# Reading a nanobody interface on a bacterial PH domain

The nanobody in this story covers a patch of β-strands and adjoining loops on a Pleckstrin homology (PH) domain-containing protein from Bacillaceae. The patch offers aromatic rings, a few polar side chains and a stretch of backbone available for hydrogen bonding. All the structures and binding effects here come from computation, and none is an experimental measurement.

Target sequence: MKRISSQSYFTVKRRIEWNKQYSVEVQHSLDLFEDKIVTSSQSFFLKDVFDLSYKPFSTGTGILYLHTNQGVFPFQIQSNPQDFIEAFRVLK

Starting nanobody: QVQLQESGGGLEQAGDSLRLSCAASGLTISDYVMGWFRQAPGKEREFVAYIRADGGIKYYTNSVKGRFTISRDNAKNTVYLQMNSLKPEDTAVYYCARGYLGSLHLNINEVDYWGQGTQVTVSS

Residues are numbered sequentially along each chain, without an antibody numbering scheme. At the start, the binder's CDR3 runs along target residues Q70 to P74 and also reaches Y65 and Q42. From CDR2, Y50 and Y59 meet the target's V72, with Y59 also touching H67. In the framework, F47 hydrogen bonds backbone to backbone with the target's N69, and N62 rests against the target's F50.

Every mutation is made in the binder, on the running best, which begins as this starting sequence.

## Design 1: H105→F + L106→G + N109→G

These mutations all fall in CDR3. H105 hydrogen bonds to the target's Y65 and lies against Y65, V72 and P74. L106 pairs its backbone with the target's V72, and N109 hydrogen bonds to Q42.

The result is likely a much poorer binder than the running best, with no reliable placement on the target. Losing polar side chains while adding flexible glycines could loosen the loop, though no single mutation can be blamed.

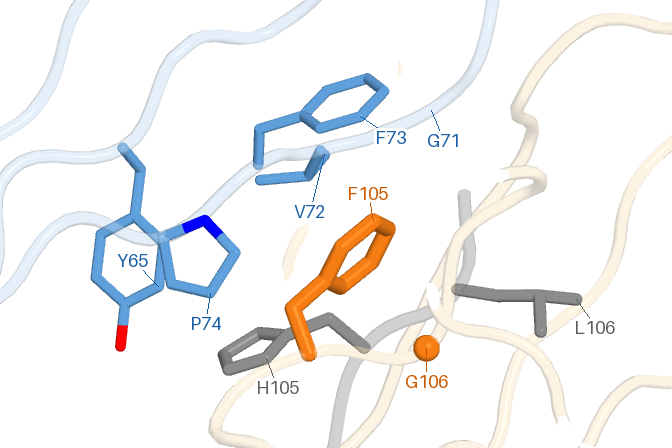
H105→F and L106→G near target Y65 and G71 to P74, with old side chains in gray, new ones in orange and target residues in blue. Throughout, dashed lines are the polar contacts of just the one model drawn; a bond that most other predictions lack is treated as absent in the text.

## Design 2: N109→D

Here only N109, the CDR3 partner of the target's Q42, changes. Its predicted effect on binding is strongly negative, and the model cannot settle on a complex.

Aspartate has nearly the shape of asparagine, but it is negatively charged and its side chain cannot donate a hydrogen bond. Either difference might make it a poor neighbor for Q42.

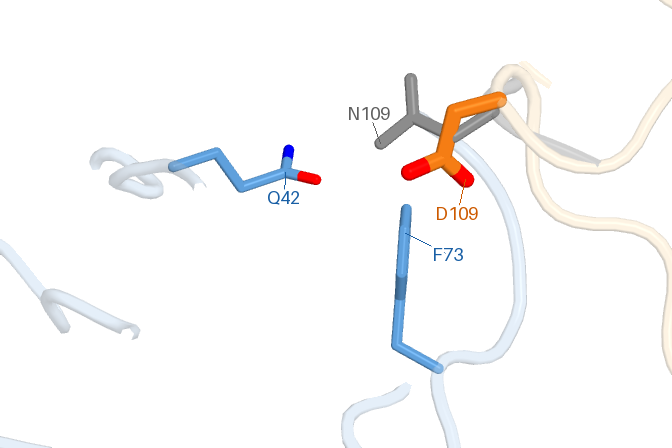
N109→D laid onto the earlier design's pose, beside target Q42 and F73.

## Design 3: Y59→D

Y59 in CDR2 rests against the target's H67 and V72. With the running best as the baseline, Y59→D sharply lowers predicted affinity.

No dependable binding geometry emerges. A short, charged side chain probably covers this spot poorly and is costly to shield from water.

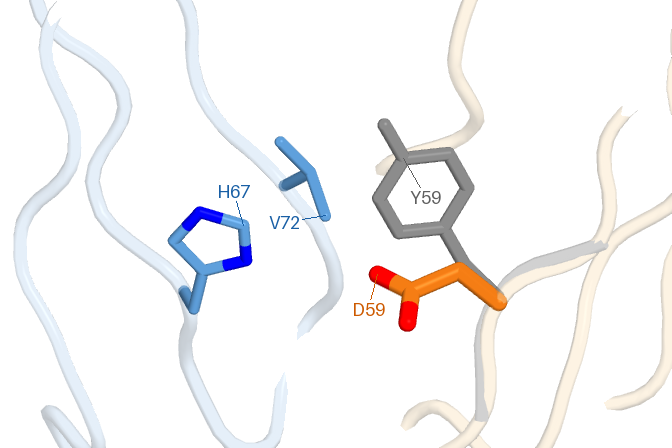
Y59→D laid onto the earlier design's pose, with target H67 and V72.

## Design 4: H105→K

H105 sets its ring among the target's Y65, V72 and P74 and hydrogen bonds to Y65. When H105→K is introduced, modelled binding is greatly weakened.

The nanobody's position becomes uncertain. Lysine replaces a flat ring with a flexible, charged chain, which plausibly fits this largely nonpolar surface less well.

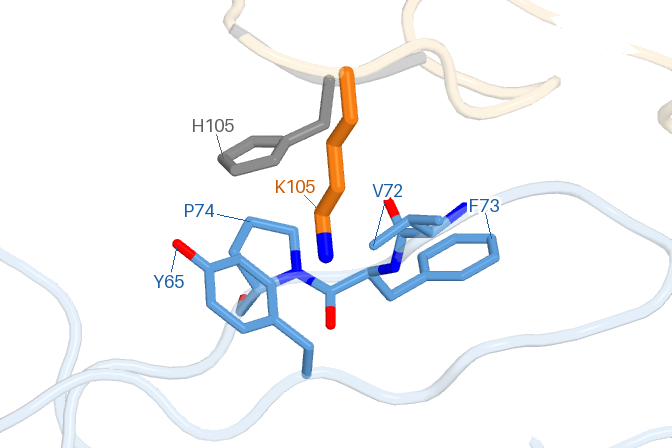
H105→K laid onto the earlier design's pose, among target Y65, V72, F73 and P74.

## Design 5: L106→V

L106 in CDR3 meets the target through a backbone hydrogen bond with V72. L106→V gives what is likely a far weaker binder than the running best, without a trustworthy docked structure.

The contacts do not explain this, since valine can make the same backbone bond. The larger side chain may help support the loop's own shape.

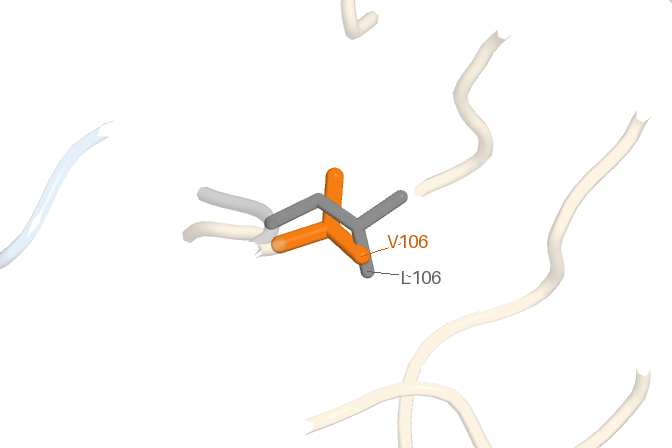
L106→V, with no target residue close enough to be drawn.

## Design 6: N109→R

N109 still supplies its hydrogen bond to the target's Q42. The computed effect of N109→R on binding is positive, and this design becomes the running best.

R109 keeps a hydrogen bond to Q42 and also lies against Q42 and F73. Arginine can donate hydrogen bonds, as asparagine can and aspartate cannot, and its extra reach probably lets it cover more of the target.

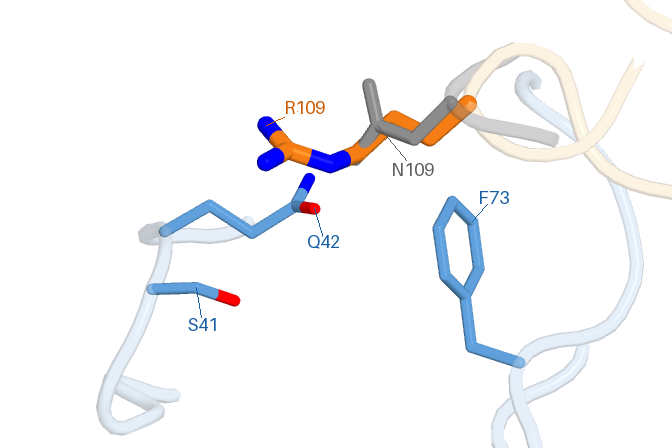
N109→R beside target S41, Q42 and F73.

## Design 7: A53→P + H105→F + R109→G

A53 in CDR2 has no steady contact with the target. In the running best, H105 touches the target's V72, while R109 engages Q42 and F73. Against that baseline, the combination lowers predicted affinity by a wide margin.

P53 makes no lasting contact either, F105 touches P74 instead of V72, and G109 loses hold of the target. The binder's N62 regains contact with the target's F50. Losing the arginine is a plausible cause, but the other mutations may contribute.

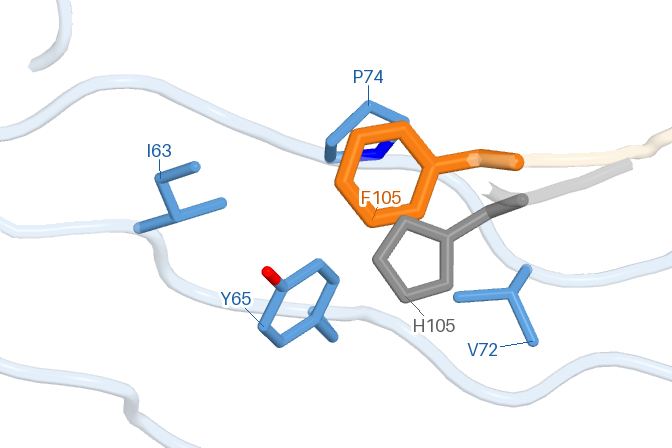
H105→F near target I63, Y65, V72 and P74.

## Design 8: Y50→W + Y59→H + L106→I

The binder's Y50 and Y59 both touch the target's V72, and Y59 now hydrogen bonds to H67 as well as leaning on it. L106 pairs with the V72 backbone. When these mutations enter the running best, predicted binding is severely weakened.

The model finds no convincing arrangement. Tryptophan could crowd the site and histidine could cover less of it, but this design cannot separate those effects from that of I106.

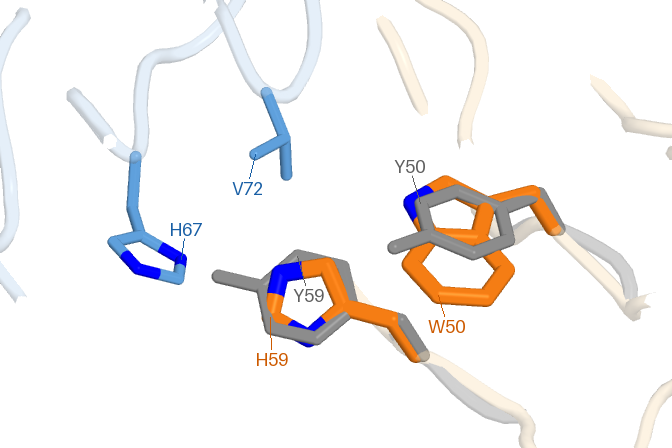
Y59→H and Y50→W laid onto the earlier design's pose, with target H67 and V72.

## Design 9: Y50→K

Y50 in CDR2 presses against the target's V72. With Y50→K, the nanobody is likely a much poorer binder than the running best.

Its placement is again unresolved. Valine offers nothing to balance a positive charge, so lysine seems a poor substitute for the aromatic ring.

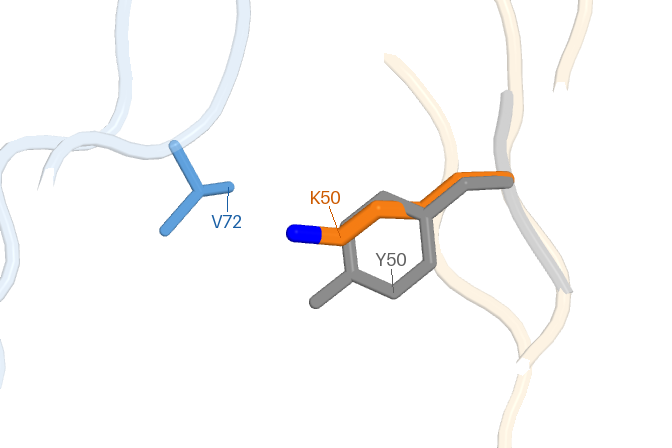
Y50→K laid onto the earlier design's pose, next to target V72.

## Design 10: H105→S + L106→P + R109→M

H105 and L106 contact the target's V72, the latter through its backbone, and R109 reaches Q42 and F73. The expected effect of these mutations on binding is heavily negative, and no well-defined complex forms in the model.

Serine removes a ring, proline constrains the backbone and lacks an amide hydrogen, and methionine gives up arginine's polar tip. Any of these could matter.

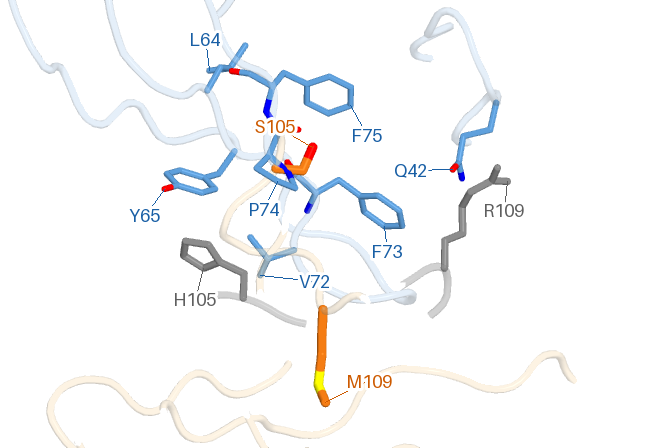
R109→M and H105→S laid onto the earlier design's pose, with target Q42, L64, Y65 and V72 to F75.

## Design 11: N107→F

N107 in CDR3 nestles against the target's G71 and F73 and hydrogen bonds to the V72 backbone. Relative to the running best, N107→F steeply lowers computed affinity.

The prediction offers no credible binding mode. Phenylalanine's side chain cannot make that hydrogen bond and may be too bulky so close to the target's backbone.

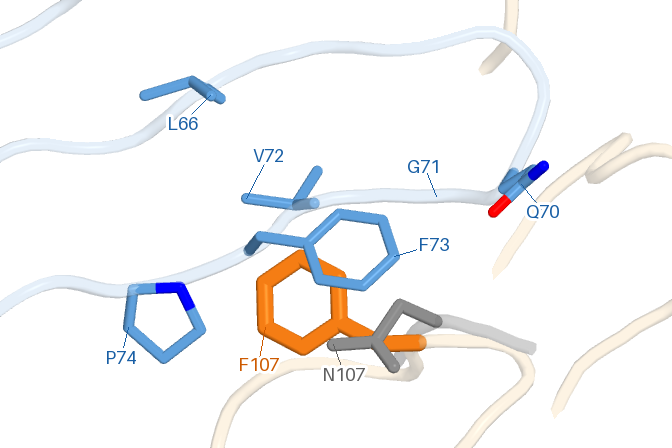
N107→F laid onto the earlier design's pose, near target L66 and Q70 to P74.

## Design 12: Y50→F

This mutation removes just the hydroxyl from the binder's Y50, which touches the target's V72. When it is introduced, predicted binding is weakened, though less drastically than with lysine.

The new ring still meets V72, so the contacts do not account for the loss. The hydroxyl may help organize nearby parts of the nanobody.

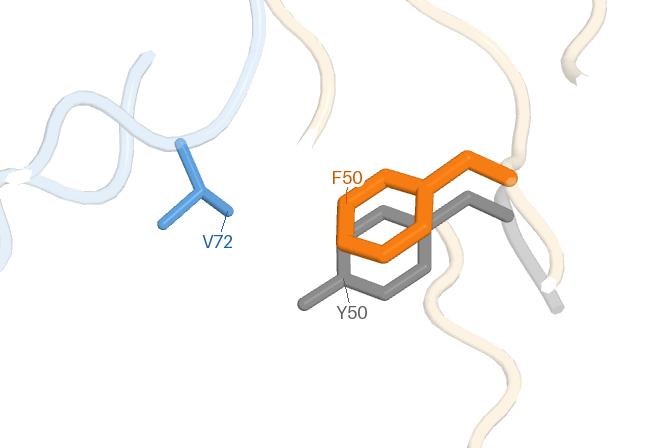
Y50→F next to target V72.

## Design 13: I108→P

I108 in CDR3 lies against the target's Q70, and their backbones hydrogen bond. I108→P likely makes a far poorer binder than the running best, one the model cannot place with confidence.

Proline cannot donate a backbone hydrogen bond and restricts the chain's angles, so it probably disrupts the pairing with Q70.

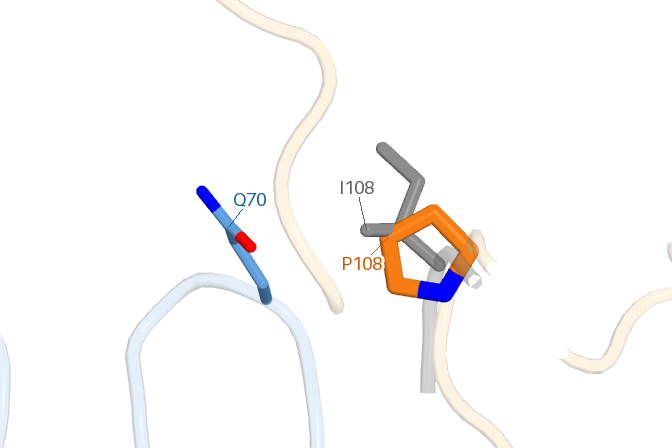
I108→P laid onto the earlier design's pose, beside target Q70.

## Design 14: L104→D

L104 in CDR3 has no persistent contact with the target. The predicted effect of L104→D on binding is positive, making this the new running best, with R109 retained.

D104 forms a salt bridge with the target's K55, and it both touches and hydrogen bonds to Y65. Elsewhere, the binder's N62 picks up contact with the target's F50. The gain probably comes from giving an idle position a charge that complements K55.

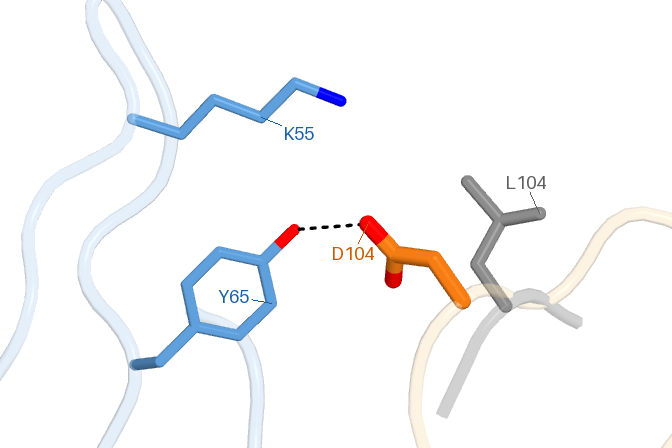
L104→D with target K55 and Y65.

## Design 15: D104→E + L106→F + N107→A

D104 engages the target's K55 and Y65, and L106 pairs with the V72 backbone. N107 hydrogen bonds to that backbone too, while touching G71, V72 and F73. With the running best as the baseline, these mutations greatly lower modelled affinity.

No reliable complex results. Glutamate keeps the charge but lengthens its reach, phenylalanine adds bulk, and alanine removes a hydrogen-bonding side chain. Their individual costs are unknown.

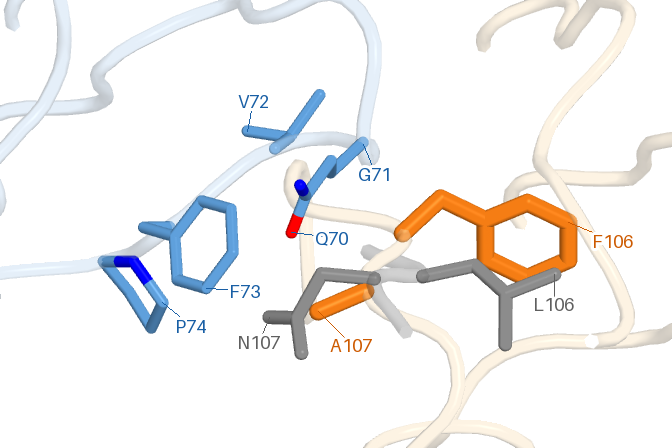
N107→A and L106→F near target Q70 to P74.

## Design 16: Y59→L + H105→Y + L106→I

In the running best, Y59 touches the target's H67, H105 touches V72 and P74, and L106 pairs with the V72 backbone. When these mutations are introduced, predicted binding is improved, and all are carried forward.

L59 keeps the H67 contact, I106 keeps the backbone bond, and Y105 spreads across Y65 as well as V72 and P74. The broader ring contact is an attractive explanation, but no design isolates it. L106→I also appeared in design 8, so its presence alone does not decide the outcome.

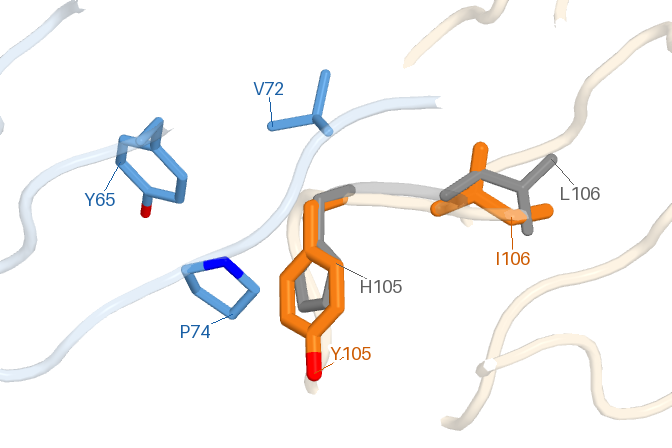
H105→Y and L106→I with target Y65, V72 and P74.

## What this target wants

Design 16 is the overall best, carrying Y59→L + L104→D + H105→Y + L106→I + N109→R. It is predicted to bind far better than the starting nanobody, with a confidently modelled interface.

Final sequence: QVQLQESGGGLEQAGDSLRLSCAASGLTISDYVMGWFRQAPGKEREFVAYIRADGGIKLYTNSVKGRFTISRDNAKNTVYLQMNSLKPEDTAVYYCARGYLGSDYINIREVDYWGQGTQVTVSS

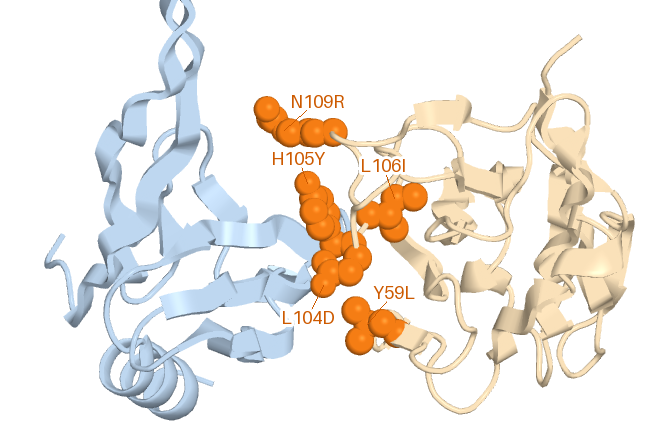
The final complex, with the target in pale blue, the binder in pale orange and side chains that differ from the start as orange spheres.

The predictions favor preserving the backbone pairing of binder F47, I106 and I108 with target N69, V72 and Q70, respectively. They also favor a compact, polar asparagine at binder position 107 to bond with the V72 backbone. On either side, they reward aspartate at 104 for the target's K55 and Y65, and a long hydrogen-bond donor, arginine, at 109 for Q42 and F73.

Between these polar anchors, the modelled interface relies on rings and nonpolar side chains. Tyrosine is preferred at binder position 50, even over phenylalanine. The best combination adds tyrosine at 105, leucine at 59 and isoleucine at 106, while framework N62 stays against the target's F50.

The predictions argue against lysine at binder positions 50 or 105, aspartate at 59 or 109, valine at 106, a bulky ring at 107 and proline at 108. They favor charge where the target has a partner for it, and an undisturbed CDR3 backbone along the target's Q70 to V72.